# Editing a nanobody against peptidyl-tRNA hydrolase

The target is a peptidyl-tRNA hydrolase from Bacillaceae, an enzyme that frees tRNA from unfinished peptides. The site is a mostly helical patch of its surface, bordered by the N-terminal loop.

Target sequence: MDNEVIQYFVVNSDLKMEPGKVAAQVAHAATISTINMVSANNCQFPDYFDYFVEWYQAGMSKIVLKGTETELYKLKENGFYSIRDRSFSHLPDGALTVVSLPPMPRLIGQRFIGEFSLY

Starting nanobody (VHH) sequence: EVQLLESGGGEVQPGGSLRLSCAASGFTISSYYMSWYRQAPGKQREWVSVIRLSGGTRYAESVKGRFTISRDNAKNTLYLQMSSLRAEDTAVYYCAKFEVVGGIPSDYWGQGTLVTVKP

A model of the two together, with the target as the first chain:
Amino acid sequence: MDNEVIQYFVVNSDLKMEPGKVAAQVAHAATISTINMVSANNCQFPDYFDYFVEWYQAGMSKIVLKGTETELYKLKENGFYSIRDRSFSHLPDGALTVVSLPPMPRLIGQRFIGEFSLY
Amino acid sequence: EVQLLESGGGEVQPGGSLRLSCAASGFTISSYYMSWYRQAPGKQREWVSVIRLSGGTRYAESVKGRFTISRDNAKNTLYLQMSSLRAEDTAVYYCAKFEVVGGIPSDYWGQGTLVTVKP
């Protein structure tokens, strides 16, 4: 439904993560984003808090998508939440594994994630 | 302490109307996101509607255009005006107060009021 509120996650498919690792990384992203959303004074996306409440009450629907590393970095330019993991990179902060969006209606989400495939 | 007391349920024919009330005590209703949920026999509880601190409202797709959530701040009371009722609207209706306690989002529920729409 176009008005349904969903939290979207995009997983870095270039890392070839095993399914259990993907599950853990998405769970981490969901945890970090939720902690931020309920931090009323420090929430990164305060304009989305109304959607967060609706999403929470409606069952916290989530959709996990996949993209290339380049696509994730482009998505991250919007300031969305991100998870890094040092086990995939020599970089000090590690490789970008997941970008997660605040909960939002499907119609709004399509503007950011409409070109990504289901994981 | 915090109490939510729903009333106004009853039997109604298809196409009919009912107004549910939720009298709140122990807190100021306009300081919280207030919601209606419903639970049909043998089914999971489902979200119906929310009214935000600003007074903005959102609805589940199944009730949009037929139900109206509102509040009377002077009476500290939440309402659900239901019209064009259908058999599938038969459920126990609950009002709920959304809260974050120690960084954990949760809902505090009332006892519920039964709405029966005759087939």

All structures and outcomes here are computed predictions, not measurements, and real binding may differ. Residues are numbered sequentially along each chain, not by an antibody scheme.

In the starting model, the binder's Y33 in CDR1 and its F98, V100 and P105 in CDR3 cover a hydrophobic surface formed by target V38, F49, V53 and Y56. From CDR2, R52 and R58 pair with the target's acidic D50 and E54. Binder S35, Y37, W47 and D107 gather around target Q57.

Each round edits the template, meaning the best design so far, and is judged against it. Edited positions always belong to the binder.

## Round 1: S35->T/D107->Q

The pair S35->T/D107->Q is predicted to be severely damaging. In the template, S35 and D107 each hydrogen bond to target Q57. The variant cannot be placed reliably on the target, so its contacts are unknown. Threonine adds a methyl group beside the hydroxyl, while glutamine is longer than aspartate and uncharged. Either could disturb the fit around Q57.

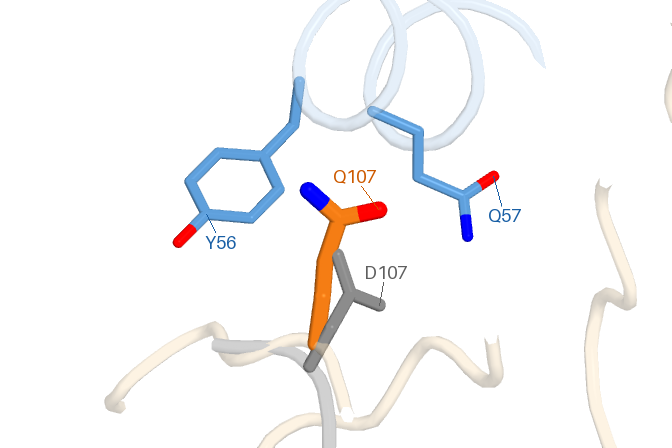
The D107->Q edit beside target Y56 and Q57, with the old side chain in gray, the new one in orange and target residues in blue. Here and below, any dashes link polar atoms that lie close in one sampled model; a bond that most other predictions lack is treated as absent in the text.

## Round 2: D107->L

On its own, D107->L is predicted to impair binding greatly. Leucine branches much as aspartate does, but its side chain cannot accept a hydrogen bond from target Q57. No dependable binding arrangement emerges, plausibly because a hydrocarbon now faces an amide that needs a polar partner.

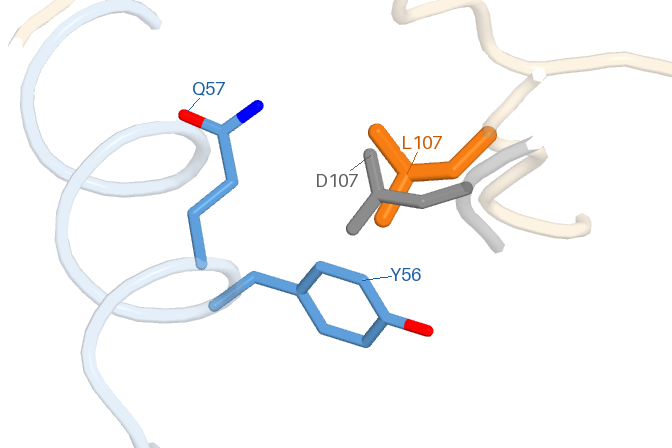
The D107->L edit, with target Y56 and Q57.

## Round 3: D107->N

D107->N is also predicted to be highly damaging. Asparagine keeps the size and polarity of aspartate, yet the model loses confidence in the complex. The edit removes the negative charge and swaps an accepting oxygen for a donating NH2 group. This suggests that the contact with target Q57 depends on the carboxylate itself.

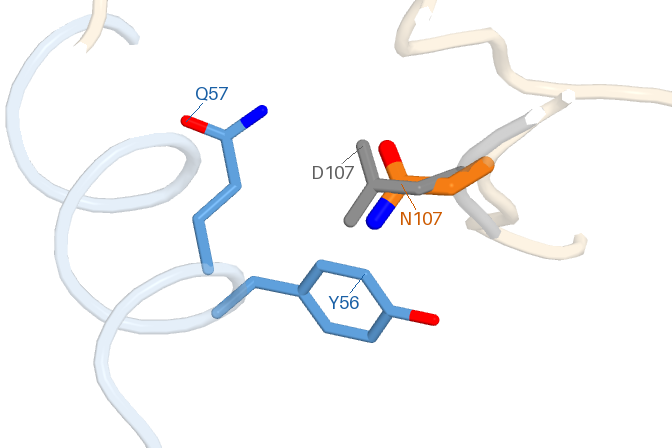
The D107->N edit near target Y56 and Q57.

## Round 4: Y33->W

With Y33->W, predicted binding is sharply impaired. The template's tyrosine lies against target F49, D50 and V53 and hydrogen bonds to D50, whereas the variant has no well-defined position on the target. Tryptophan is still aromatic, but its larger ring system lacks the hydroxyl and may be unable to reproduce that combination of fit and bonding.

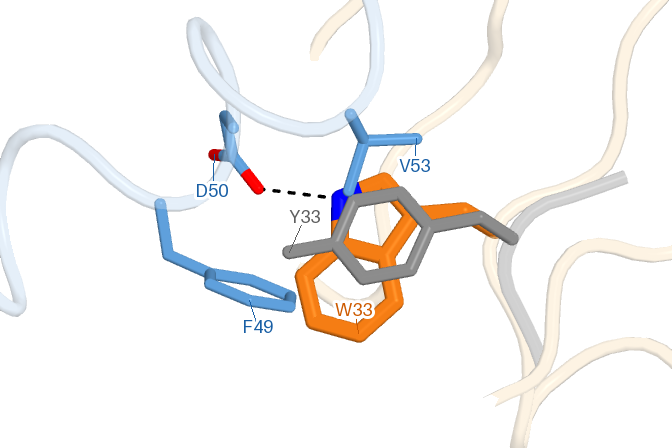
The Y33->W edit, with target F49, D50 and V53.

## Round 5: S31->E

S31->E is predicted to improve binding. Neither serine nor glutamate at this CDR1 position keeps up a contact with the target. Elsewhere, binder R58 gains a further hydrogen bond to target N3, and binder P105 comes to rest against target F52. The effect may be indirect, since no contact at position 31 explains it. This variant becomes the template.

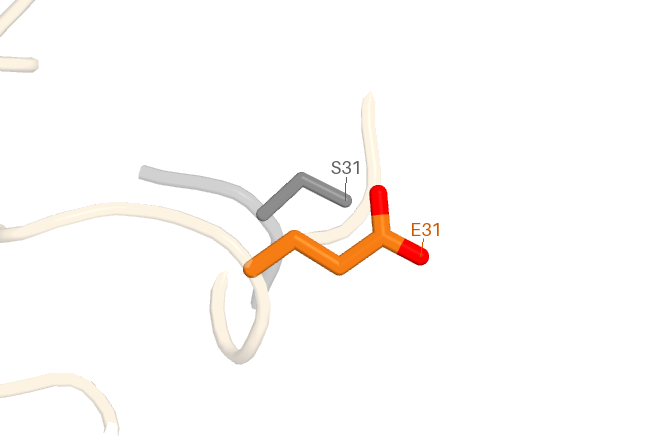
The S31->E edit, with no target residue close enough to be drawn.

## Round 6: R58->D/D107->Y

Together, R58->D/D107->Y are predicted to be very damaging. In the template, R58 hydrogen bonds to target N3, including its backbone, and lies along E54 in a salt bridge, while D107 bonds to target Q57. The variant yields no trustworthy complex. Aspartate at 58 would put a negative charge near E54, and tyrosine removes the carboxylate at 107. Since edits at 107 alone are already costly, the harm cannot be assigned to the charge reversal.

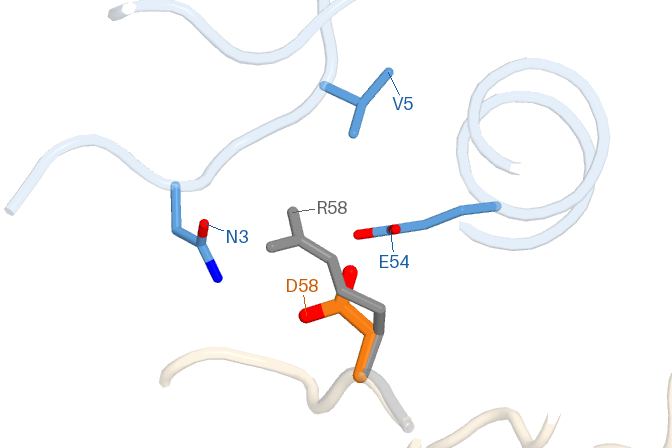
The R58->D edit, laid onto the template's pose, with target N3, V5 and E54.

## Round 7: D107->N

D107->N, now made in the template carrying E31, is again predicted to impair binding severely. Where aspartate bonds to target Q57, asparagine leaves the whole docking uncertain. The benefit of E31 evidently does not make up for the loss of this acid.

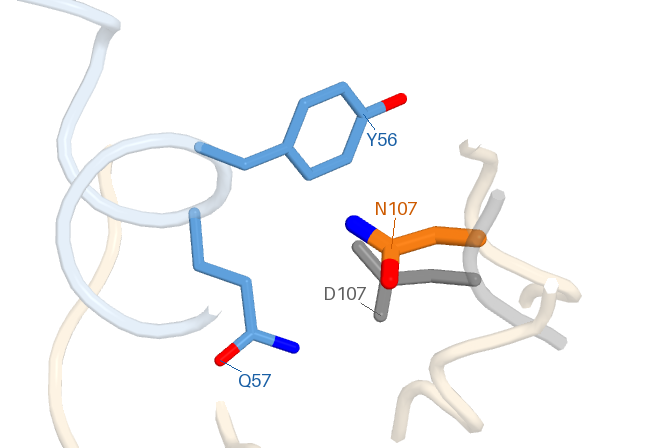
The D107->N edit alongside target Y56 and Q57.

## Round 8: E31->S/V101->R

The combination E31->S/V101->R is predicted to be damaging. Neither position contacts the target consistently, before or after, so the contacts offer no explanation. Restoring serine undoes the edit from round 5, which could account for the decline and leaves the effect of arginine in CDR3 unresolved. The template keeps E31 and V101.

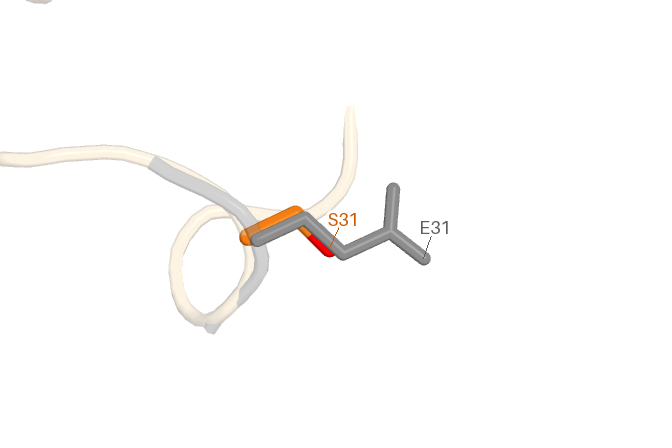
The E31->S edit, with no target residue near enough to show.

## Round 9: Y33->F/R58->L

Y33->F/R58->L is predicted to impair binding heavily. Phenylalanine retains the ring that meets target F49 and V53 but drops the hydroxyl that bonds to D50. Leucine can replace neither arginine's hydrogen bonds to target N3 nor its salt bridge with E54. The model finds no convincing placement, perhaps because polar links are removed at both positions, though their shares cannot be separated.

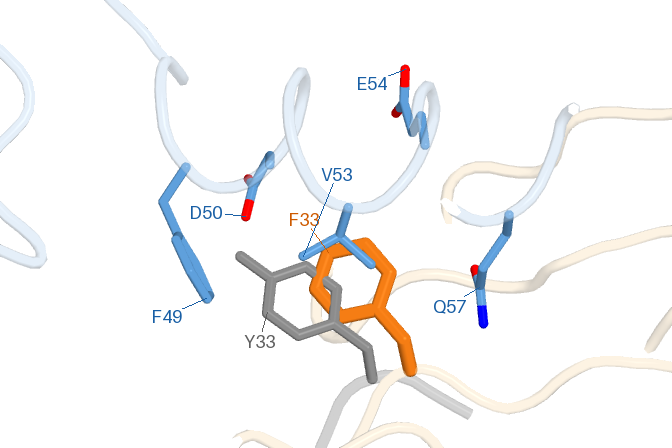
The Y33->F edit among target F49, D50, V53, E54 and Q57.

## Round 10: R52->I/F98->L

The edits R52->I/F98->L are predicted to be strongly damaging. In the current template, R52 rests on target D50 and makes its salt bridge with E54, while F98 sits against target F49, V53 and Y56. The variant's position is too uncertain to read contacts from. Isoleucine removes a charge, and leucine trades a broad ring for a smaller branched group, so either edit might be responsible.

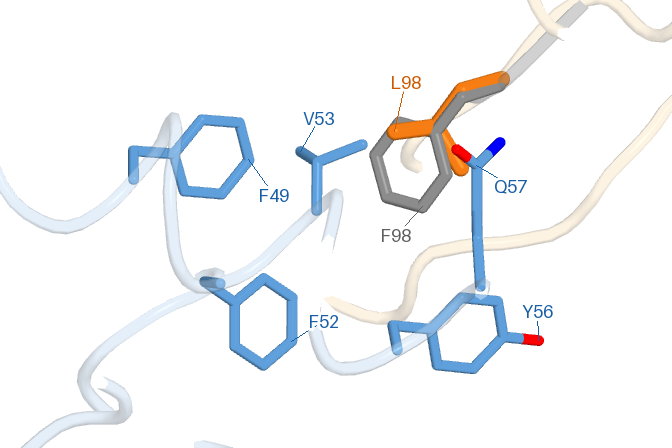
The F98->L edit, laid onto the template's pose, with target F49, F52, V53, Y56 and Q57.

## Round 11: F98->T

Binding is predicted to be greatly impaired by F98->T alone. The phenyl ring normally fits against target F49, V53 and Y56, and without it no reliable complex is modelled. Threonine is probably too short and too polar to cover this hydrophobic surface. A need for a large side chain here would also fit round 10.

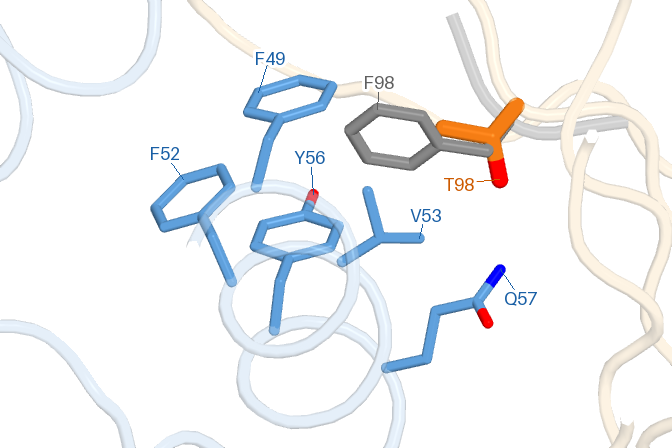
The F98->T edit, overlaid on the template's pose, with target F49, F52, V53, Y56 and Q57.

## Round 12: Y32->H/R52->Y

Y32->H/R52->Y is predicted to be advantageous. Tyrosine at 52 lies against target D50 as arginine does, and replaces the salt bridge to E54 with a hydrogen bond. Position 32 has no lasting target contact with either side chain. A positive charge at 52 thus appears dispensable despite the acids nearby, although neither edit can be credited alone. Both join E31 in the template.

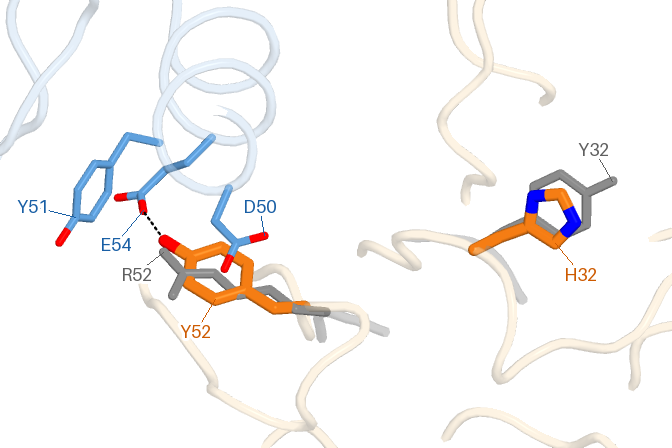
The Y32->H/R52->Y edits, with target D50, Y51 and E54.

## Round 13: S35->N/Y52->F

For S35->N/Y52->F, the predicted effect is severely damaging. The template's S35 hydrogen bonds to target Q57 and its Y52 to target E54, but the variant cannot be docked with confidence. Asparagine may crowd Q57, and phenylalanine lacks the bonding hydroxyl. Because the edits come together, this does not establish that the bond to E54 is needed.

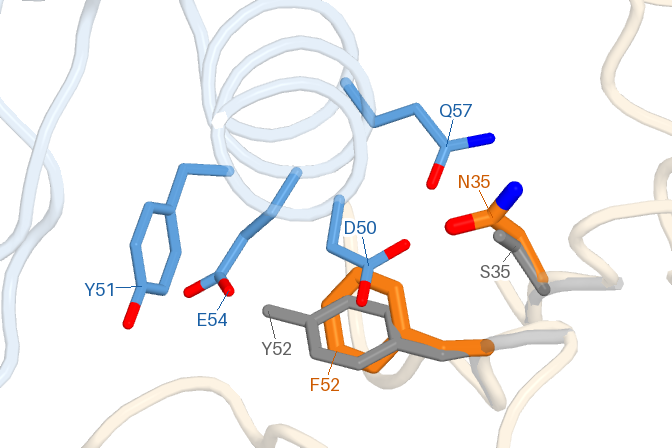
The S35->N/Y52->F edits, laid onto the template's pose, with target D50, Y51, E54 and Q57.

## Round 14: Y33->L/S54->M

Y33->L/S54->M is predicted to impair binding drastically. Leucine gives up both the ring and the hydroxyl that Y33 presents to target F49, D50 and V53. Binder S54 only grazes D50, and methionine there would need more room. No clear arrangement is predicted for the variant. Losing Y33 seems the likelier cause given its fuller contacts, but methionine may contribute.

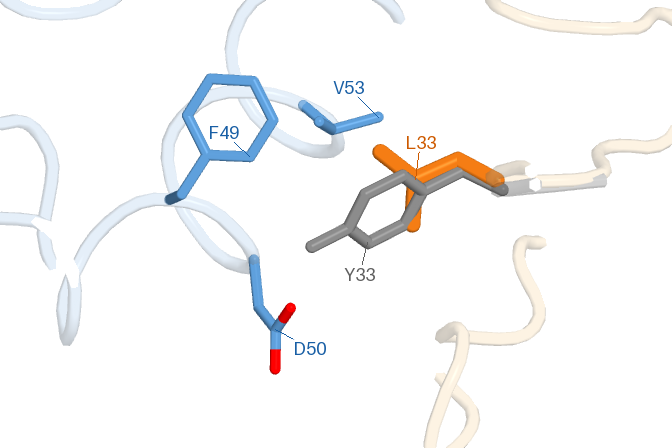
The Y33->L edit, overlaid on the template's pose, with target F49, D50 and V53.

## Round 15: R58->H

The edit R58->H is predicted to be damaging. Histidine still touches target E54, but the salt bridge disappears, as do the packing against target N3 and the hydrogen bond to its backbone. Histidine is shorter and mostly neutral, which suggests that arginine's reach and charge are what let it engage both the helix and the N-terminal loop.

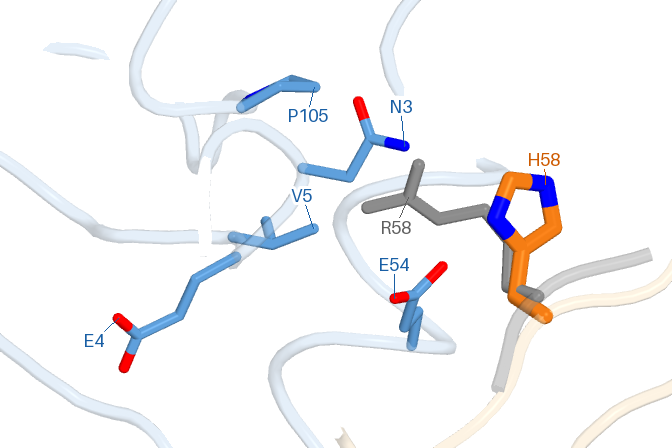
The R58->H edit, with target residues including N3, E4, V5 and E54.

## Round 16: E31->D

E31->D is predicted to be tolerated, with essentially no change. Neither acid makes a steady contact with the target. Alongside round 5, this hints that negative charge matters more than length at this position. With no gain, the template retains E31.

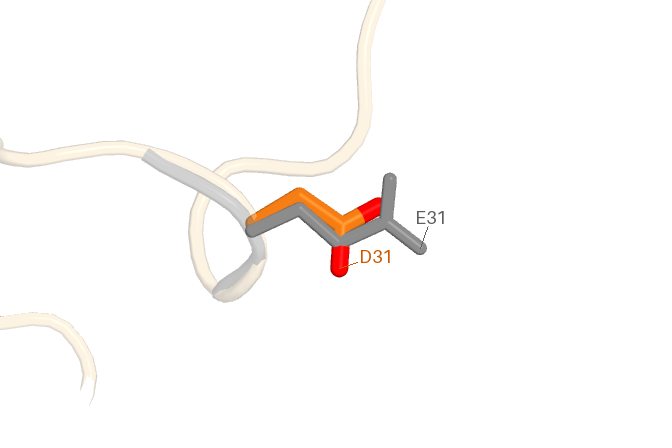
The E31->D edit, with no target residue within drawing distance.

## Round 17: S35->L

S35->L is predicted to be highly damaging. Serine offers a small hydroxyl to target Q57, which binder Y37, W47 and D107 also contact. Leucine removes that group and adds bulk, and the binder's placement becomes unreliable. Tight space around Q57 would explain this and fit the paired threonine and asparagine edits too.

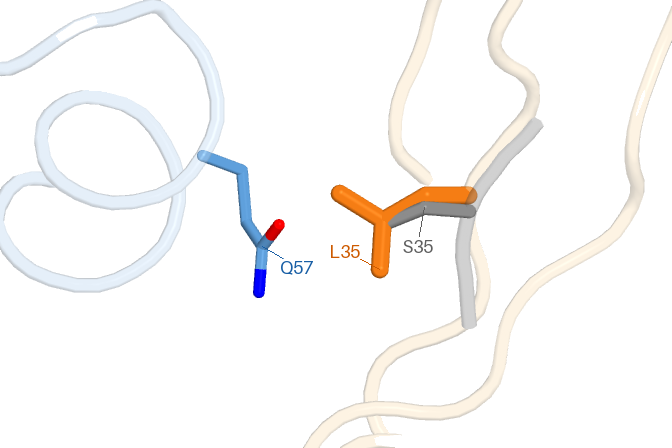
The S35->L edit next to target Q57.

## Round 18: Y52->Q

Y52->Q is predicted to improve binding. Glutamine stays against target D50 but does not keep the hydrogen bond to E54. Meanwhile, binder W47 in the framework regains the hydrogen bond to target Q57 seen in the starting design. A slimmer, flexible polar side chain may let the neighboring interface settle better, and a direct bond from 52 to E54 appears unnecessary. Q52 is carried into the template.

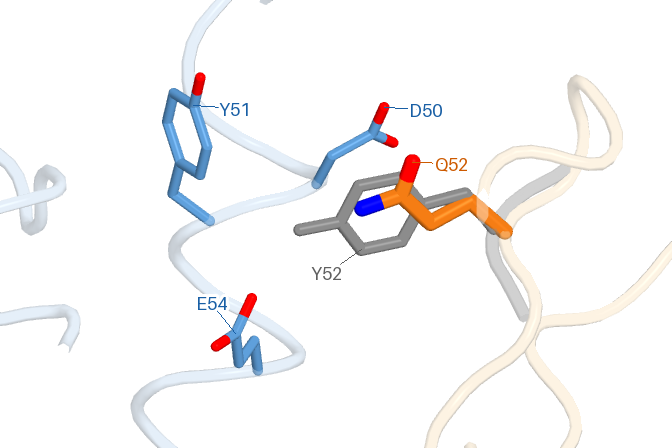
The Y52->Q edit, with target D50, Y51 and E54.

## Round 19: Y33->H

Predicted binding is greatly impaired by Y33->H. Histidine still meets target F49 and V53 but loses both the packing and the hydrogen bond with D50. Binder Q52 now bonds to the backbone of D50, and binder S54 also bonds to that residue, yet these gains do not compensate. The smaller ring probably cannot span the hydrophobic patch and the acid as tyrosine does.

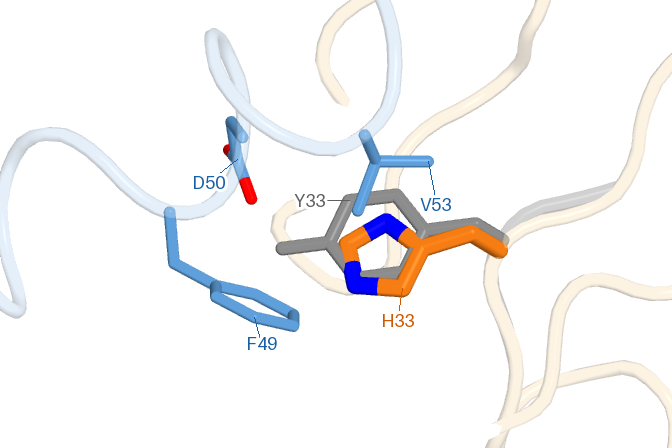
The Y33->H edit, with target F49, D50 and V53.

## The final design and what the target favors

The best design is the template from round 18. It carries S31->E/Y32->H/R52->Q, which together are predicted to improve binding greatly over the start, and its interface is modelled with confidence.

Final sequence: EVQLLESGGGEVQPGGSLRLSCAASGFTISEHYMSWYRQAPGKQREWVSVIQLSGGTRYAESVKGRFTISRDNAKNTLYLQMSSLRAEDTAVYYCAKFEVVGGIPSDYWGQGTLVTVKP

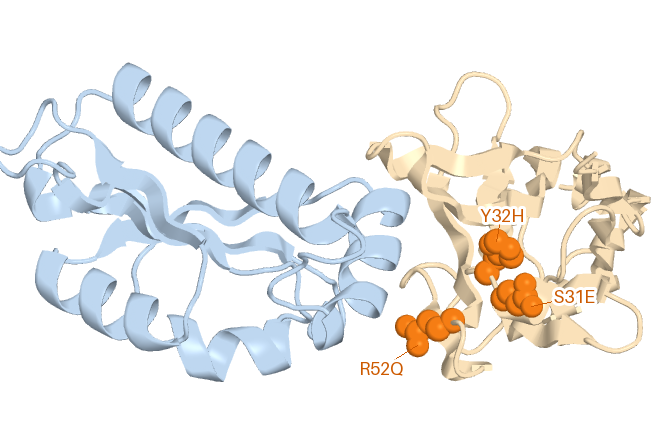
The whole final complex, with the target in pale blue, the binder in pale orange and side chains that differ from the start as orange spheres.

The predictions favor a binder that surrounds target Q57 with a small hydroxyl at 35, an aspartate at 107 and the framework aromatics Y37 and W47. On the hydrophobic surface, they favor phenylalanine at 98 and tyrosine at 33, which also bonds to target D50. Binder V100 and P105 extend that packing to target V38, with P105 also meeting F52 and Y56, although these positions and the framework pair are untested by edits. At 58, a long, positive arginine is preferred for linking target E54 and N3.

The predicted gains come from outside this core: a neutral, polar glutamine at 52 against target D50, and an acid at 31 with no steady contact. Binder H32 is retained, but its own contribution is unknown. The predictions argue against adding bulk at 35, removing the charge at 58 or 107, or shrinking the side chain at 98. Even similar-looking replacements, such as asparagine at 107 or tryptophan or histidine at 33, are expected to impair binding severely.